# Antibody edits against an ImmA/IrrE family metallo-endopeptidase

An arginine on a target helix stood out at this site, meeting both chains of the starting antibody Fv. The target was an ImmA/IrrE family metallo-endopeptidase from Prevotellaceae. All structures and outcomes here were computed, and none was confirmed by experiment.

Target: MTEQEIYIDRYDWTVHVMYDVHAKDAMKIRRHLRDLGCSGIPLEDACNLVLEGEANKGITYSNVDVRKSVVVIGWTTSKAECMNSLSHEMLHVVQHISEQFLINMYGEEACYLLGGLVQACYRRKG

Starting design: VH: QVQLQESGPGLVKPSQTLSLTCSFSGFSLSTGGYFVGWIRQPSGKGLEWLAHIYSKDVIQYNPSLKSRLTISKDTSKNQVSLKITSVTAADTAVYFCARLSFFDYAFDSWGQGTLVTVSS VL: DIQMTQSTSSLSASVGDRVTITCRASQSISKELNWYQQKPGKAVKLLIYWASTLASGVPSRFSGSGSGTDYTLTISSLQQEDFATYFCQQAYGYPLTFGQGTKLEIK

Predicted structure:
């Protein structure tokens, strides 16, 4: 498992991304979610997804009060699959930020935000 | 009702292998985020975590004992087994099995414990 | 390994007293701290998990608090059935480790 933290200056938002997550990483995933205030059914669903080896479905959790998101990208067999999962989860991050800052999801600002997040992730992964 | 029951040999000679079985009911292993683990307590001493298991691919051992420990499960029998090889008098203890709730990360149900004495 | 220290091995108190048991971790454990009660001849009982959350069926006179390295278990009004040994346990990292225990004796 590798980790990355992305700070988005315009929105004062932090995104913590975890890559190549396997079932053995479940304790660390649980800790990050709990630290962000995740509890109840959302925590149970996320933890079960990791424990059952289904982390490749992706997880995005945001605490809008502290402007932080946790993103889990499971193990993948190809760069293409990794980019698919990563783009999917980063769109969820964009949606969460947009709800707080009233960004038009059909406008260019949302497109640039998504592109910037994916670019930051690609530079880390290579 | 969640219940766990330990069974073991009572007396084991030094250098032999200690085998323990935990039989449980009221939950299923490898579903719902429940692990089964083993904790031991020497007489008048504290508690020492030994190992726990969720699935064959999700197992954790206490590193100080890992070379002597094997934990395994039999899902069809609702049983978890622990083996400790090359036992010495230091392995004399009450052995507990307990359910670990992964979500709470706590041992939320314990067996009554079984005493194992290592003596020649 | 994360060492858990309960500096008091034995504590005497009377029924109705407020009792505080302390536990210190050798490093920050981010509130991943559980409390257990052990009575002779009985199964060990979970009291508190995640430092302050009361386990199901545990009386409300039990409470937990703390953060970082320092944690406490409090019994607000001691009852006769609370005579037991109390253990803290960290769930932050492997190996999972327990404190040495604090034996609560009723005067």
């Amino acid at each position: 498992m590798t980790e990355q933290e992305i700070y988005i200056d315009r929105y004062d938002w932090t995104v913590h991304v975890m890559y190549d997550v396997h079932a053995k990483d479940a304790m660390k995933i649980r800790r990050h979610l709990r630290d962000l205030g995740c509890s109840g059914i959302p925590l149970e669903d996320a933890c079960n997804l990791v424990l059952e080896g289904e982390a490749n479905k992706g997880i995005t959790y945001s605490n809008v009060d502290v402007r932080k998101s946790v993103v889990v990208i499971g193990w993948t067999t190809s760069k293409a699959e990794c980019m698919n999962s990563l783009s999917h989860e980063m769109l969820h991050v964009v949606q969460h930020i947009s709800e707080q800052f009233l960004i038009n999801m059909y406008g260019e600002e949302a497109c640039y935000l998504l592109g910037g997040l994916v670019q930051a992730c690609y530079r880390r992964k290579g | 009702q969640v219940q766990l029951q330990e069974s073991g040999p009572g007396l084991v000679k030094p250098s032999q292998t200690l085998s323990l079985t935990c039989s449980f009911s009221g939950f299923s292993l490898s579903t719902g985020g429940y692990f089964v683990g083993w904790i031991r307590q020497p007489s008048g001493k504290g508690l020492e975590w030994l190992a726990h298991i969720y699935s064959k691919d999700v197992i954790q051992y206490n590193p100080s004992l890992k070379s002597r420990l094997t934990i395994s499960k039999d899902t069809s029998k609702n049983q978890v087994s622990l083996k400790i090889t090359s036992v010495t008098a230091a392995d004399t203890a009450v052995y507990f099995c307990a359910r670990l709730s992964f979500f709470d990360y706590a041992f939320d149900s314990w067996g009554q414990g079984t005493l194992v004495t290592v003596s020649s | 390994d994360i060492q858990m220290t309960q500096s008091t091995s034995s504590l005497s108190a009377s029924v109705g007293d407020r009792v505080t048991i302390t536990c210190r971790a050798s490093q920050s454990i981010s509130k991943e701290l559980n409390w257990y009660q052990q009575k002779p001849g009985k199964a060990v009982k979970l009291l508190i998990y995640w430092a302050s959350t009361l386990a199901s069926g545990v009386p409300s006179r039990f409470s937990g608090s703390g953060s970082g390295t320092d944690y406490t278990l409090t019994i607000s009004s001691l009852q006769q059935e609370d005579f037991a040994t109390y253990f803290c346990q960290q769930a932050y990292g492997y190996p999972l480790t327990f404190g040495q225990g604090t034996k609560l004796e009723i005067k």

Numbering is sequential along each chain. The arginine, target Arg30, lay near Met27, Arg31 and Arg34, while another helical stretch ran from Leu43 to Glu52. Each step was compared with the baseline, the best design up to then.

## Step 1: leucine in place of heavy-chain Tyr54

The model said leucine weakened the interface. In CDR-H2, the tyrosine had rested on target Leu51 and hydrogen-bonded to Glu52. Leucine cannot make that bond, a plausible cost, though the variant had no reliable structure.

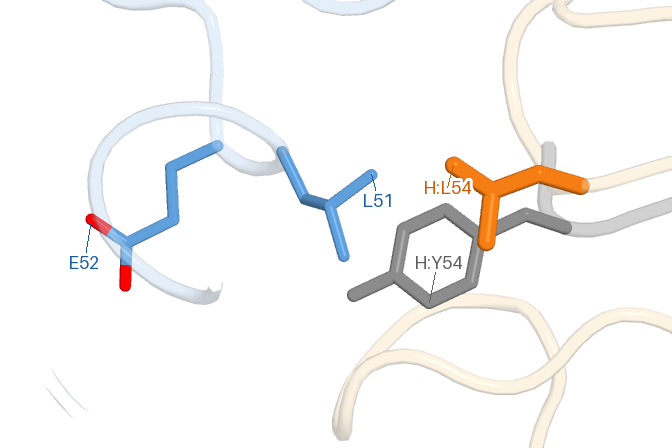
Leucine (orange) in place of heavy-chain Tyr54 (gray), with target Leu51 and Glu52 (blue). Dashes in these pictures mark polar contacts in a single prediction; the text counts only contacts that most of the models share.

## Step 2: leucine in place of heavy-chain Tyr54, phenylalanine in place of heavy-chain Tyr105

What this pair did, basically, was reduce predicted binding. Tyr105 in CDR-H3 had lain against target Met27 and Arg30. The new arrangement was uncertain, and with leucine already unfavorable alone, phenylalanine could not be judged.

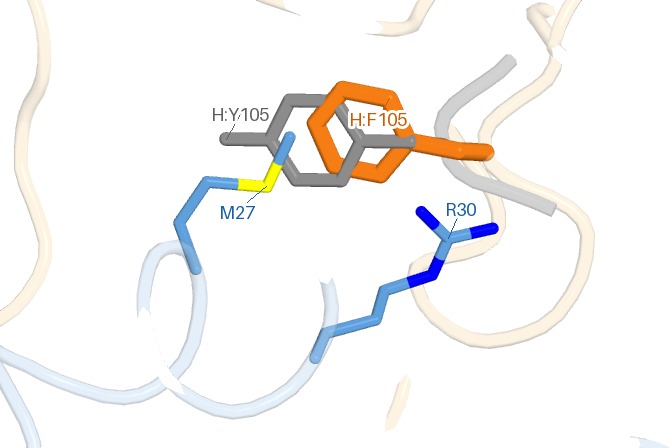
Phenylalanine in place of heavy-chain Tyr105, with target Met27 and Arg30.

## Step 3: tyrosine in place of heavy-chain Phe102

Following this CDR-H3 edit, predicted binding was reduced. Phe102 had nestled among target Ala26, Met27, Arg30, Cys47 and Leu51. An added hydroxyl may have crowded that largely nonpolar space, but no dependable pose emerged to confirm it.

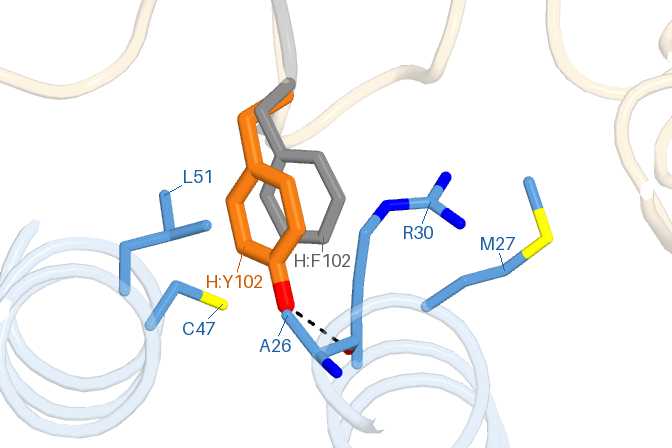
Tyrosine in place of heavy-chain Phe102, with target Met27, Arg30, Cys47 and Leu51.

## Step 4: asparagine in place of heavy-chain Phe35, phenylalanine in place of light-chain Tyr92

With both introduced, the computed verdict was impairment. Phe35 in CDR-H1 had covered target Leu51, while Tyr92 in CDR-L3 had held Arg31 through packing and a backbone hydrogen bond. The complex was not confidently modelled, and neither edit could be singled out.

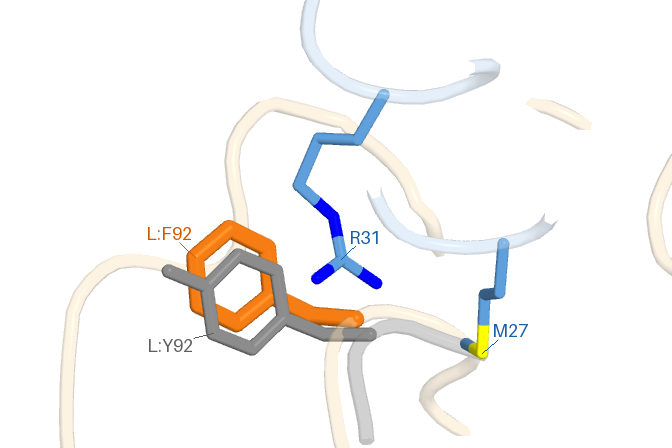
Phenylalanine in place of light-chain Tyr92, with target Met27 and Arg31.

## Step 5: isoleucine in place of heavy-chain Phe35

The isoleucine variant was predicted to perform worse than the baseline. Its placement was uncertain, but a branched side chain perhaps covered target Leu51 less well than a flat ring.

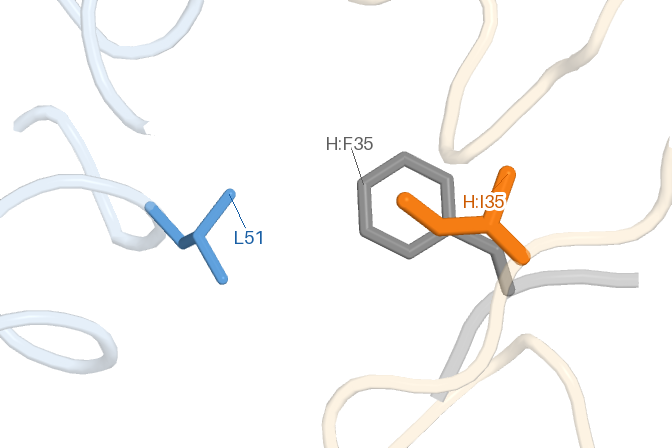
Isoleucine in place of heavy-chain Phe35, with target Leu51.

## Step 6: serine in place of heavy-chain Gly33

The model said serine weakened the interface, so the starting design remained the baseline. This CDR-H1 glycine had only grazed target Asn48 and Leu51. Without a trustworthy pose, crowding or backbone strain remained guesses.

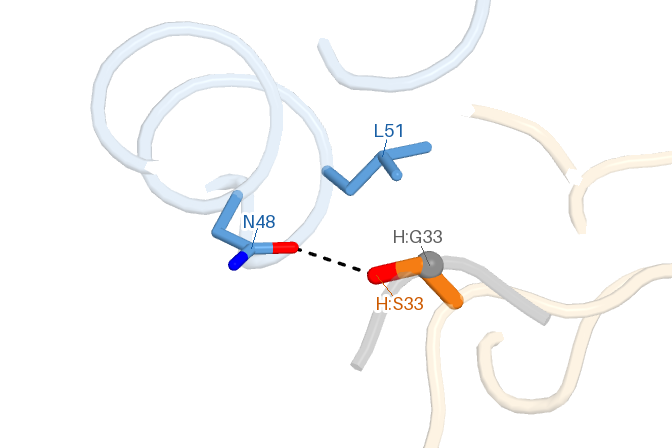
Serine in place of heavy-chain Gly33, with target Asn48 and Leu51.

## Step 7: tyrosine in place of heavy-chain Phe103, asparagine in place of heavy-chain Asp104

What these CDR-H3 edits did was boost predicted binding, and both entered the baseline. Phe103 had lain against target Glu44, Cys47 and Asn48. Tyrosine instead met Gly40, Leu43 and Glu44, keeping the backbone hydrogen bond to Arg30 and adding one from its hydroxyl to the Gly40 backbone.

Asn104 lost the aspartate's backbone bond to target Arg30, and heavy-chain Phe102 let go of Met27 and Arg30. Anchoring to the target loop may have outweighed those losses, although neither edit was tested alone.

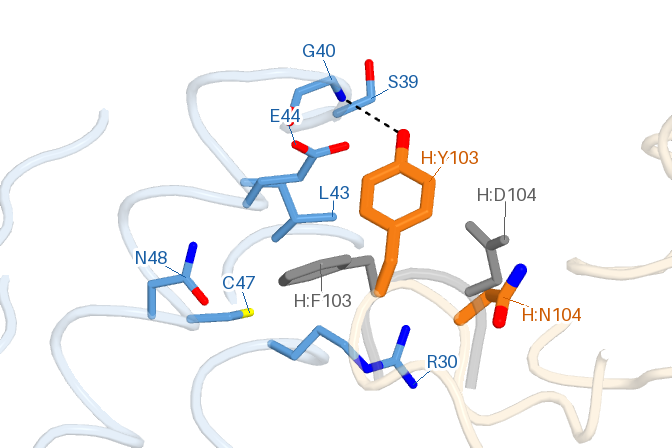
Tyrosine and asparagine in place of heavy-chain Phe103 and Asp104, with target Arg30, Gly40, Leu43 and Glu44.

## Step 8: tyrosine in place of light-chain Trp50

Following this CDR-L2 edit, modelled binding fell. Tryptophan had spanned target Arg34 and Leu43, whereas the smaller tyrosine reached only Arg34. Heavy-chain Tyr103 also lost target Gly40 and Leu43, and fresh CDR-H3 contacts with Arg30 and Asn48 apparently did not compensate.

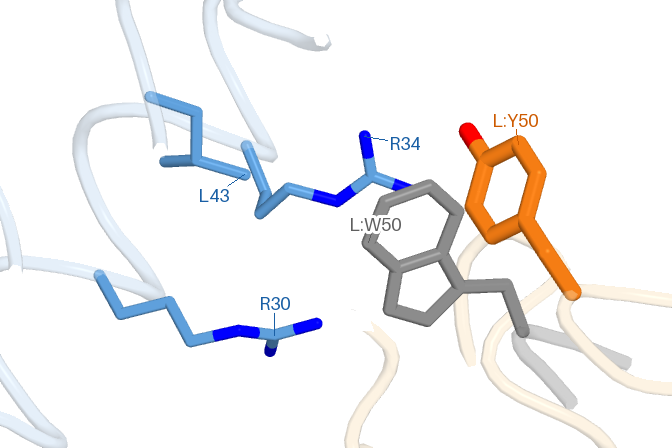
Tyrosine in place of light-chain Trp50, with target Arg30, Arg34 and Leu43.

## Step 9: asparagine in place of heavy-chain Phe102

With asparagine introduced, the computed verdict was improvement, and the edit was kept. The phenylalanine had by then rested only on target Cys47 and Leu51. Asparagine retained Leu51 and hydrogen-bonded to the Cys47 backbone, suggesting that a large ring was unnecessary here.

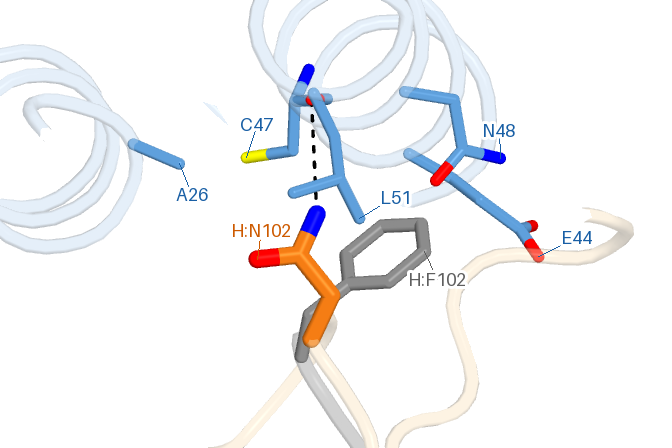
Asparagine in place of heavy-chain Phe102, with target Cys47 and Leu51.

## Step 10: isoleucine in place of heavy-chain Val36, valine in place of heavy-chain Asn102

This variant was predicted to outperform the baseline and replaced it. Valine traded the hydrogen bond for nonpolar contact with target Cys47 and still touched Leu51. Position 36 in CDR-H1 had no consistent target contact before or after. Heavy-chain Tyr54 and the Gly33 backbone gained hydrogen bonds to target Asn48, so either edit may have helped the loops settle.

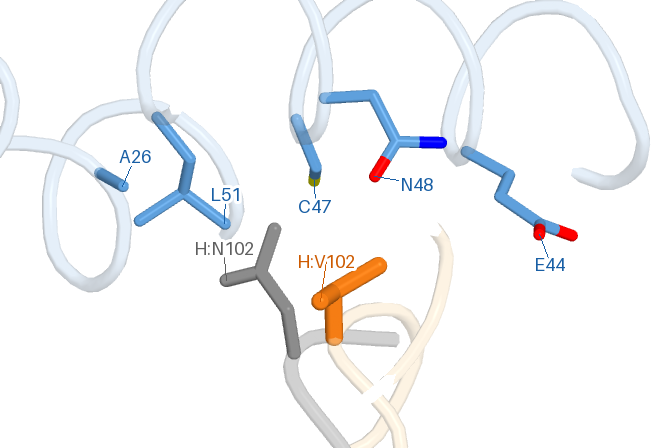
Valine in place of heavy-chain Asn102, with target Cys47, Asn48 and Leu51.

## Step 11: tryptophan in place of heavy-chain Tyr54, glycine in place of light-chain Ala91

The model said the pair weakened the interface. Tryptophan still touched target Leu51 and bonded to Glu52, but lacked tyrosine's Asn48 bond and Glu52 packing. Glycine in CDR-L3 preserved alanine's backbone bond to Arg30. The lost contacts or a looser loop could have been responsible.

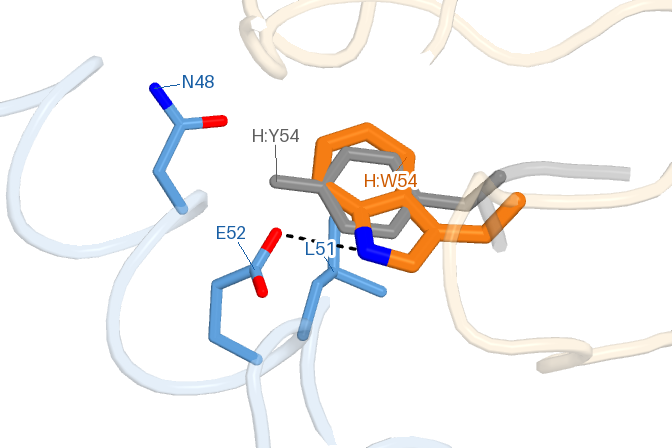
Tryptophan in place of heavy-chain Tyr54, with target Asn48, Leu51 and Glu52.

## Step 12: aspartate in place of light-chain Gly93

Basically, aspartate left predicted binding about as it was, and it was not kept. Both residues merely brushed target Met27 from CDR-L3, and the new charge found no partner.

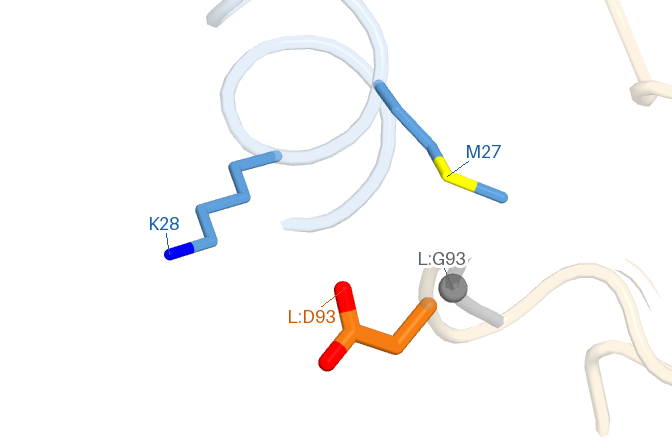
Aspartate in place of light-chain Gly93, with target Met27 and Lys28.

## Step 13: leucine in place of light-chain Ala91

Following the leucine edit, predicted binding was sharply reduced. Leucine reached target Met27 but lost the backbone bond to Arg30. Light-chain Ser30 gained a bond to target Asp35, yet the heavy chain lost its Asn48 bonds and Val102's contact with Cys47. The extra bulk probably shifted the whole interface.

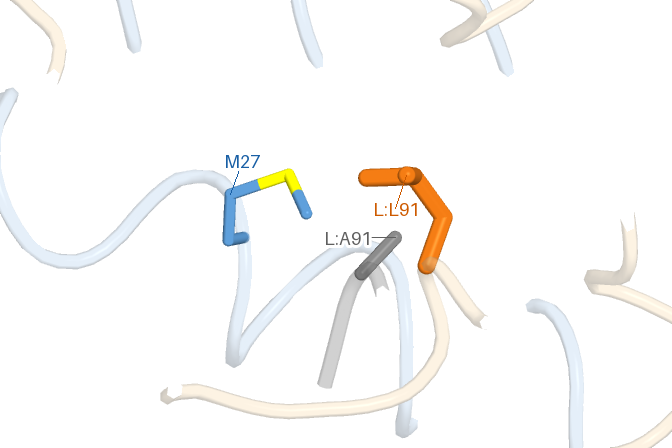
Leucine in place of light-chain Ala91, with target Met27.

## Step 14: tryptophan in place of heavy-chain Phe35

With tryptophan introduced, the computed verdict was essentially no change, and the baseline stood. Either ring covered target Leu51. Heavy-chain Tyr54 lost its Glu52 bond, and Tyr103 its Arg30 bond and Glu44 contact, so the contacts did not explain the tie.

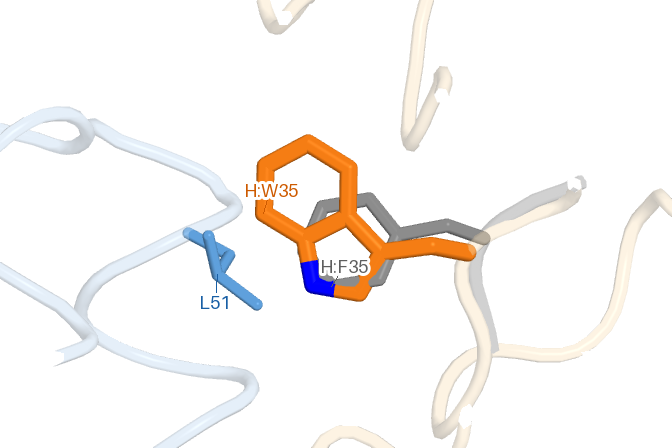
Tryptophan in place of heavy-chain Phe35, with target Leu51.

## Step 15: phenylalanine in place of heavy-chain Tyr105, aspartate in place of light-chain Trp50

In the predictions, this variant fared worse than the baseline. Phenylalanine kept target Met27 and Arg30 and added Ala26. Aspartate exchanged packing against Arg34 and Leu43 for salt bridges to Arg30 and Arg34. The light chain also gained contacts with Arg31 and Met27, but its Ala91 lost the Arg30 bond. Salt bridges must pay for displacing water and may not have made up for the indole, though neither edit was isolated.

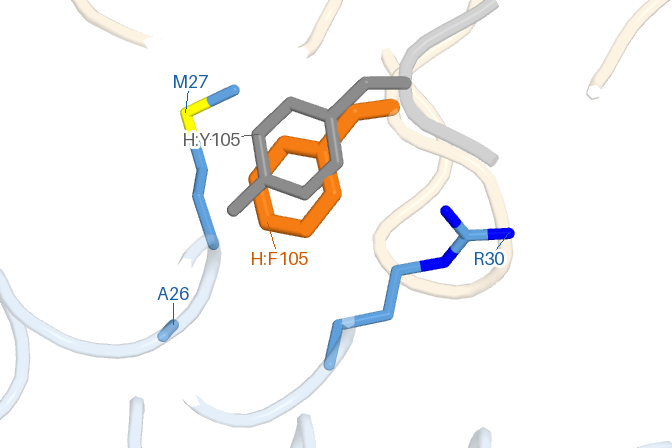
Phenylalanine in place of heavy-chain Tyr105, with target Ala26, Met27 and Arg30.

## Step 16: leucine in place of heavy-chain Val58, phenylalanine in place of light-chain Tyr94

The model said these edits weakened the interface. In CDR-H2, leucine kept target Ala23 but swapped Leu51 for Lys24, while the CDR-L3 ring stayed on Met27. Heavy-chain Tyr54 lost its Asn48 bond and light-chain Ala91 its Arg30 bond, suggesting a shift that either edit might have caused.

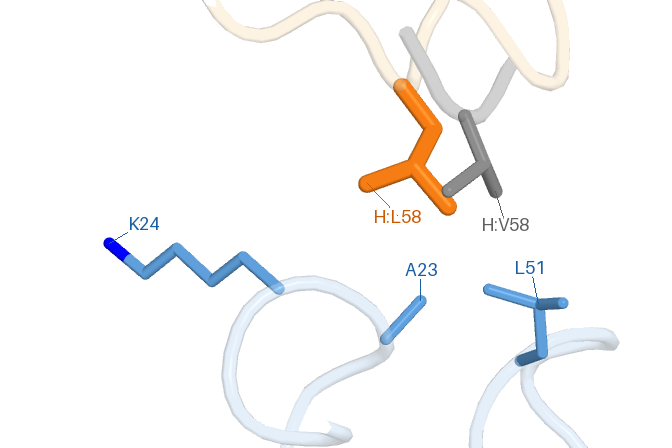
Leucine in place of heavy-chain Val58, with target Ala23, Lys24 and Leu51.

## Step 17: leucine in place of heavy-chain Gly32, valine in place of light-chain Ala91

What this pair did was greatly reduce predicted binding. The CDR-H1 glycine had skimmed target Asn48, and leucine only grazed Glu44, Asn48 and Glu52. Valine lost the backbone bond to Arg30, echoing step 13 and again suggesting crowding, although the heavy-chain edit may have contributed.

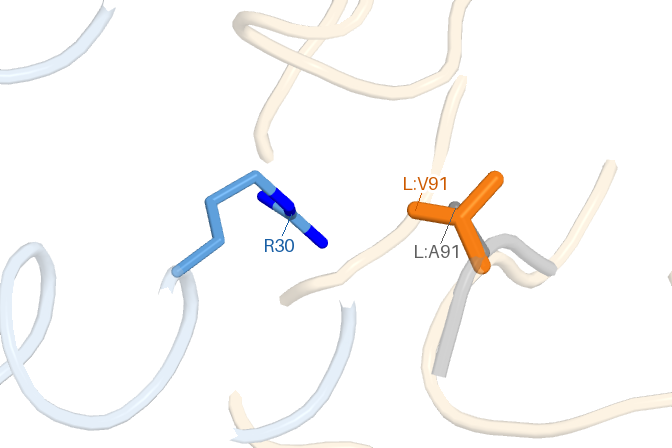
Valine in place of light-chain Ala91, with target Arg30.

## The resulting design

The best design came from step 10 and was predicted to bind far better than the start. It carried heavy-chain Ile36, Val102, Tyr103 and Asn104.

Final design: VH: QVQLQESGPGLVKPSQTLSLTCSFSGFSLSTGGYFIGWIRQPSGKGLEWLAHIYSKDVIQYNPSLKSRLTISKDTSKNQVSLKITSVTAADTAVYFCARLSVYNYAFDSWGQGTLVTVSS VL: DIQMTQSTSSLSASVGDRVTITCRASQSISKELNWYQQKPGKAVKLLIYWASTLASGVPSRFSGSGSGTDYTLTISSLQQEDFATYFCQQAYGYPLTFGQGTKLEIK

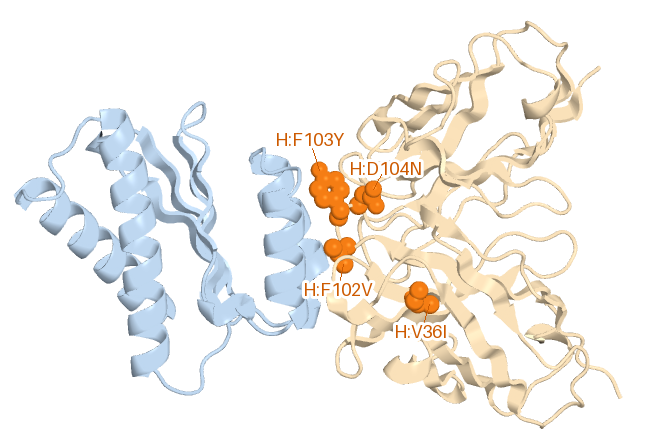
The final complex, with the target pale blue, the binder pale orange and side chains differing from the start as orange spheres.

## What the predictions favored

Around target Arg30, the predictions favored backbone hydrogen bonds from heavy-chain Tyr103 and a small light-chain Ala91, with acidic light-chain Glu32 pairing with Arg30 and Arg34. Aromatics covered the surroundings: light-chain Trp50 on Arg34 and Leu43, light-chain Tyr92 on Arg31, and light-chain Tyr94 and heavy-chain Tyr105 on Met27.

Along the stretch from target Gly40 to Glu52, the favored heavy chain had glycine at 33, an aromatic at 35, compact residues at 58 and 102, and hydrogen-bonding tyrosines at 54 and 103. The predictions argued against shrinking light-chain Trp50, replacing heavy-chain Tyr54 and, most strongly, adding bulk at light-chain Ala91.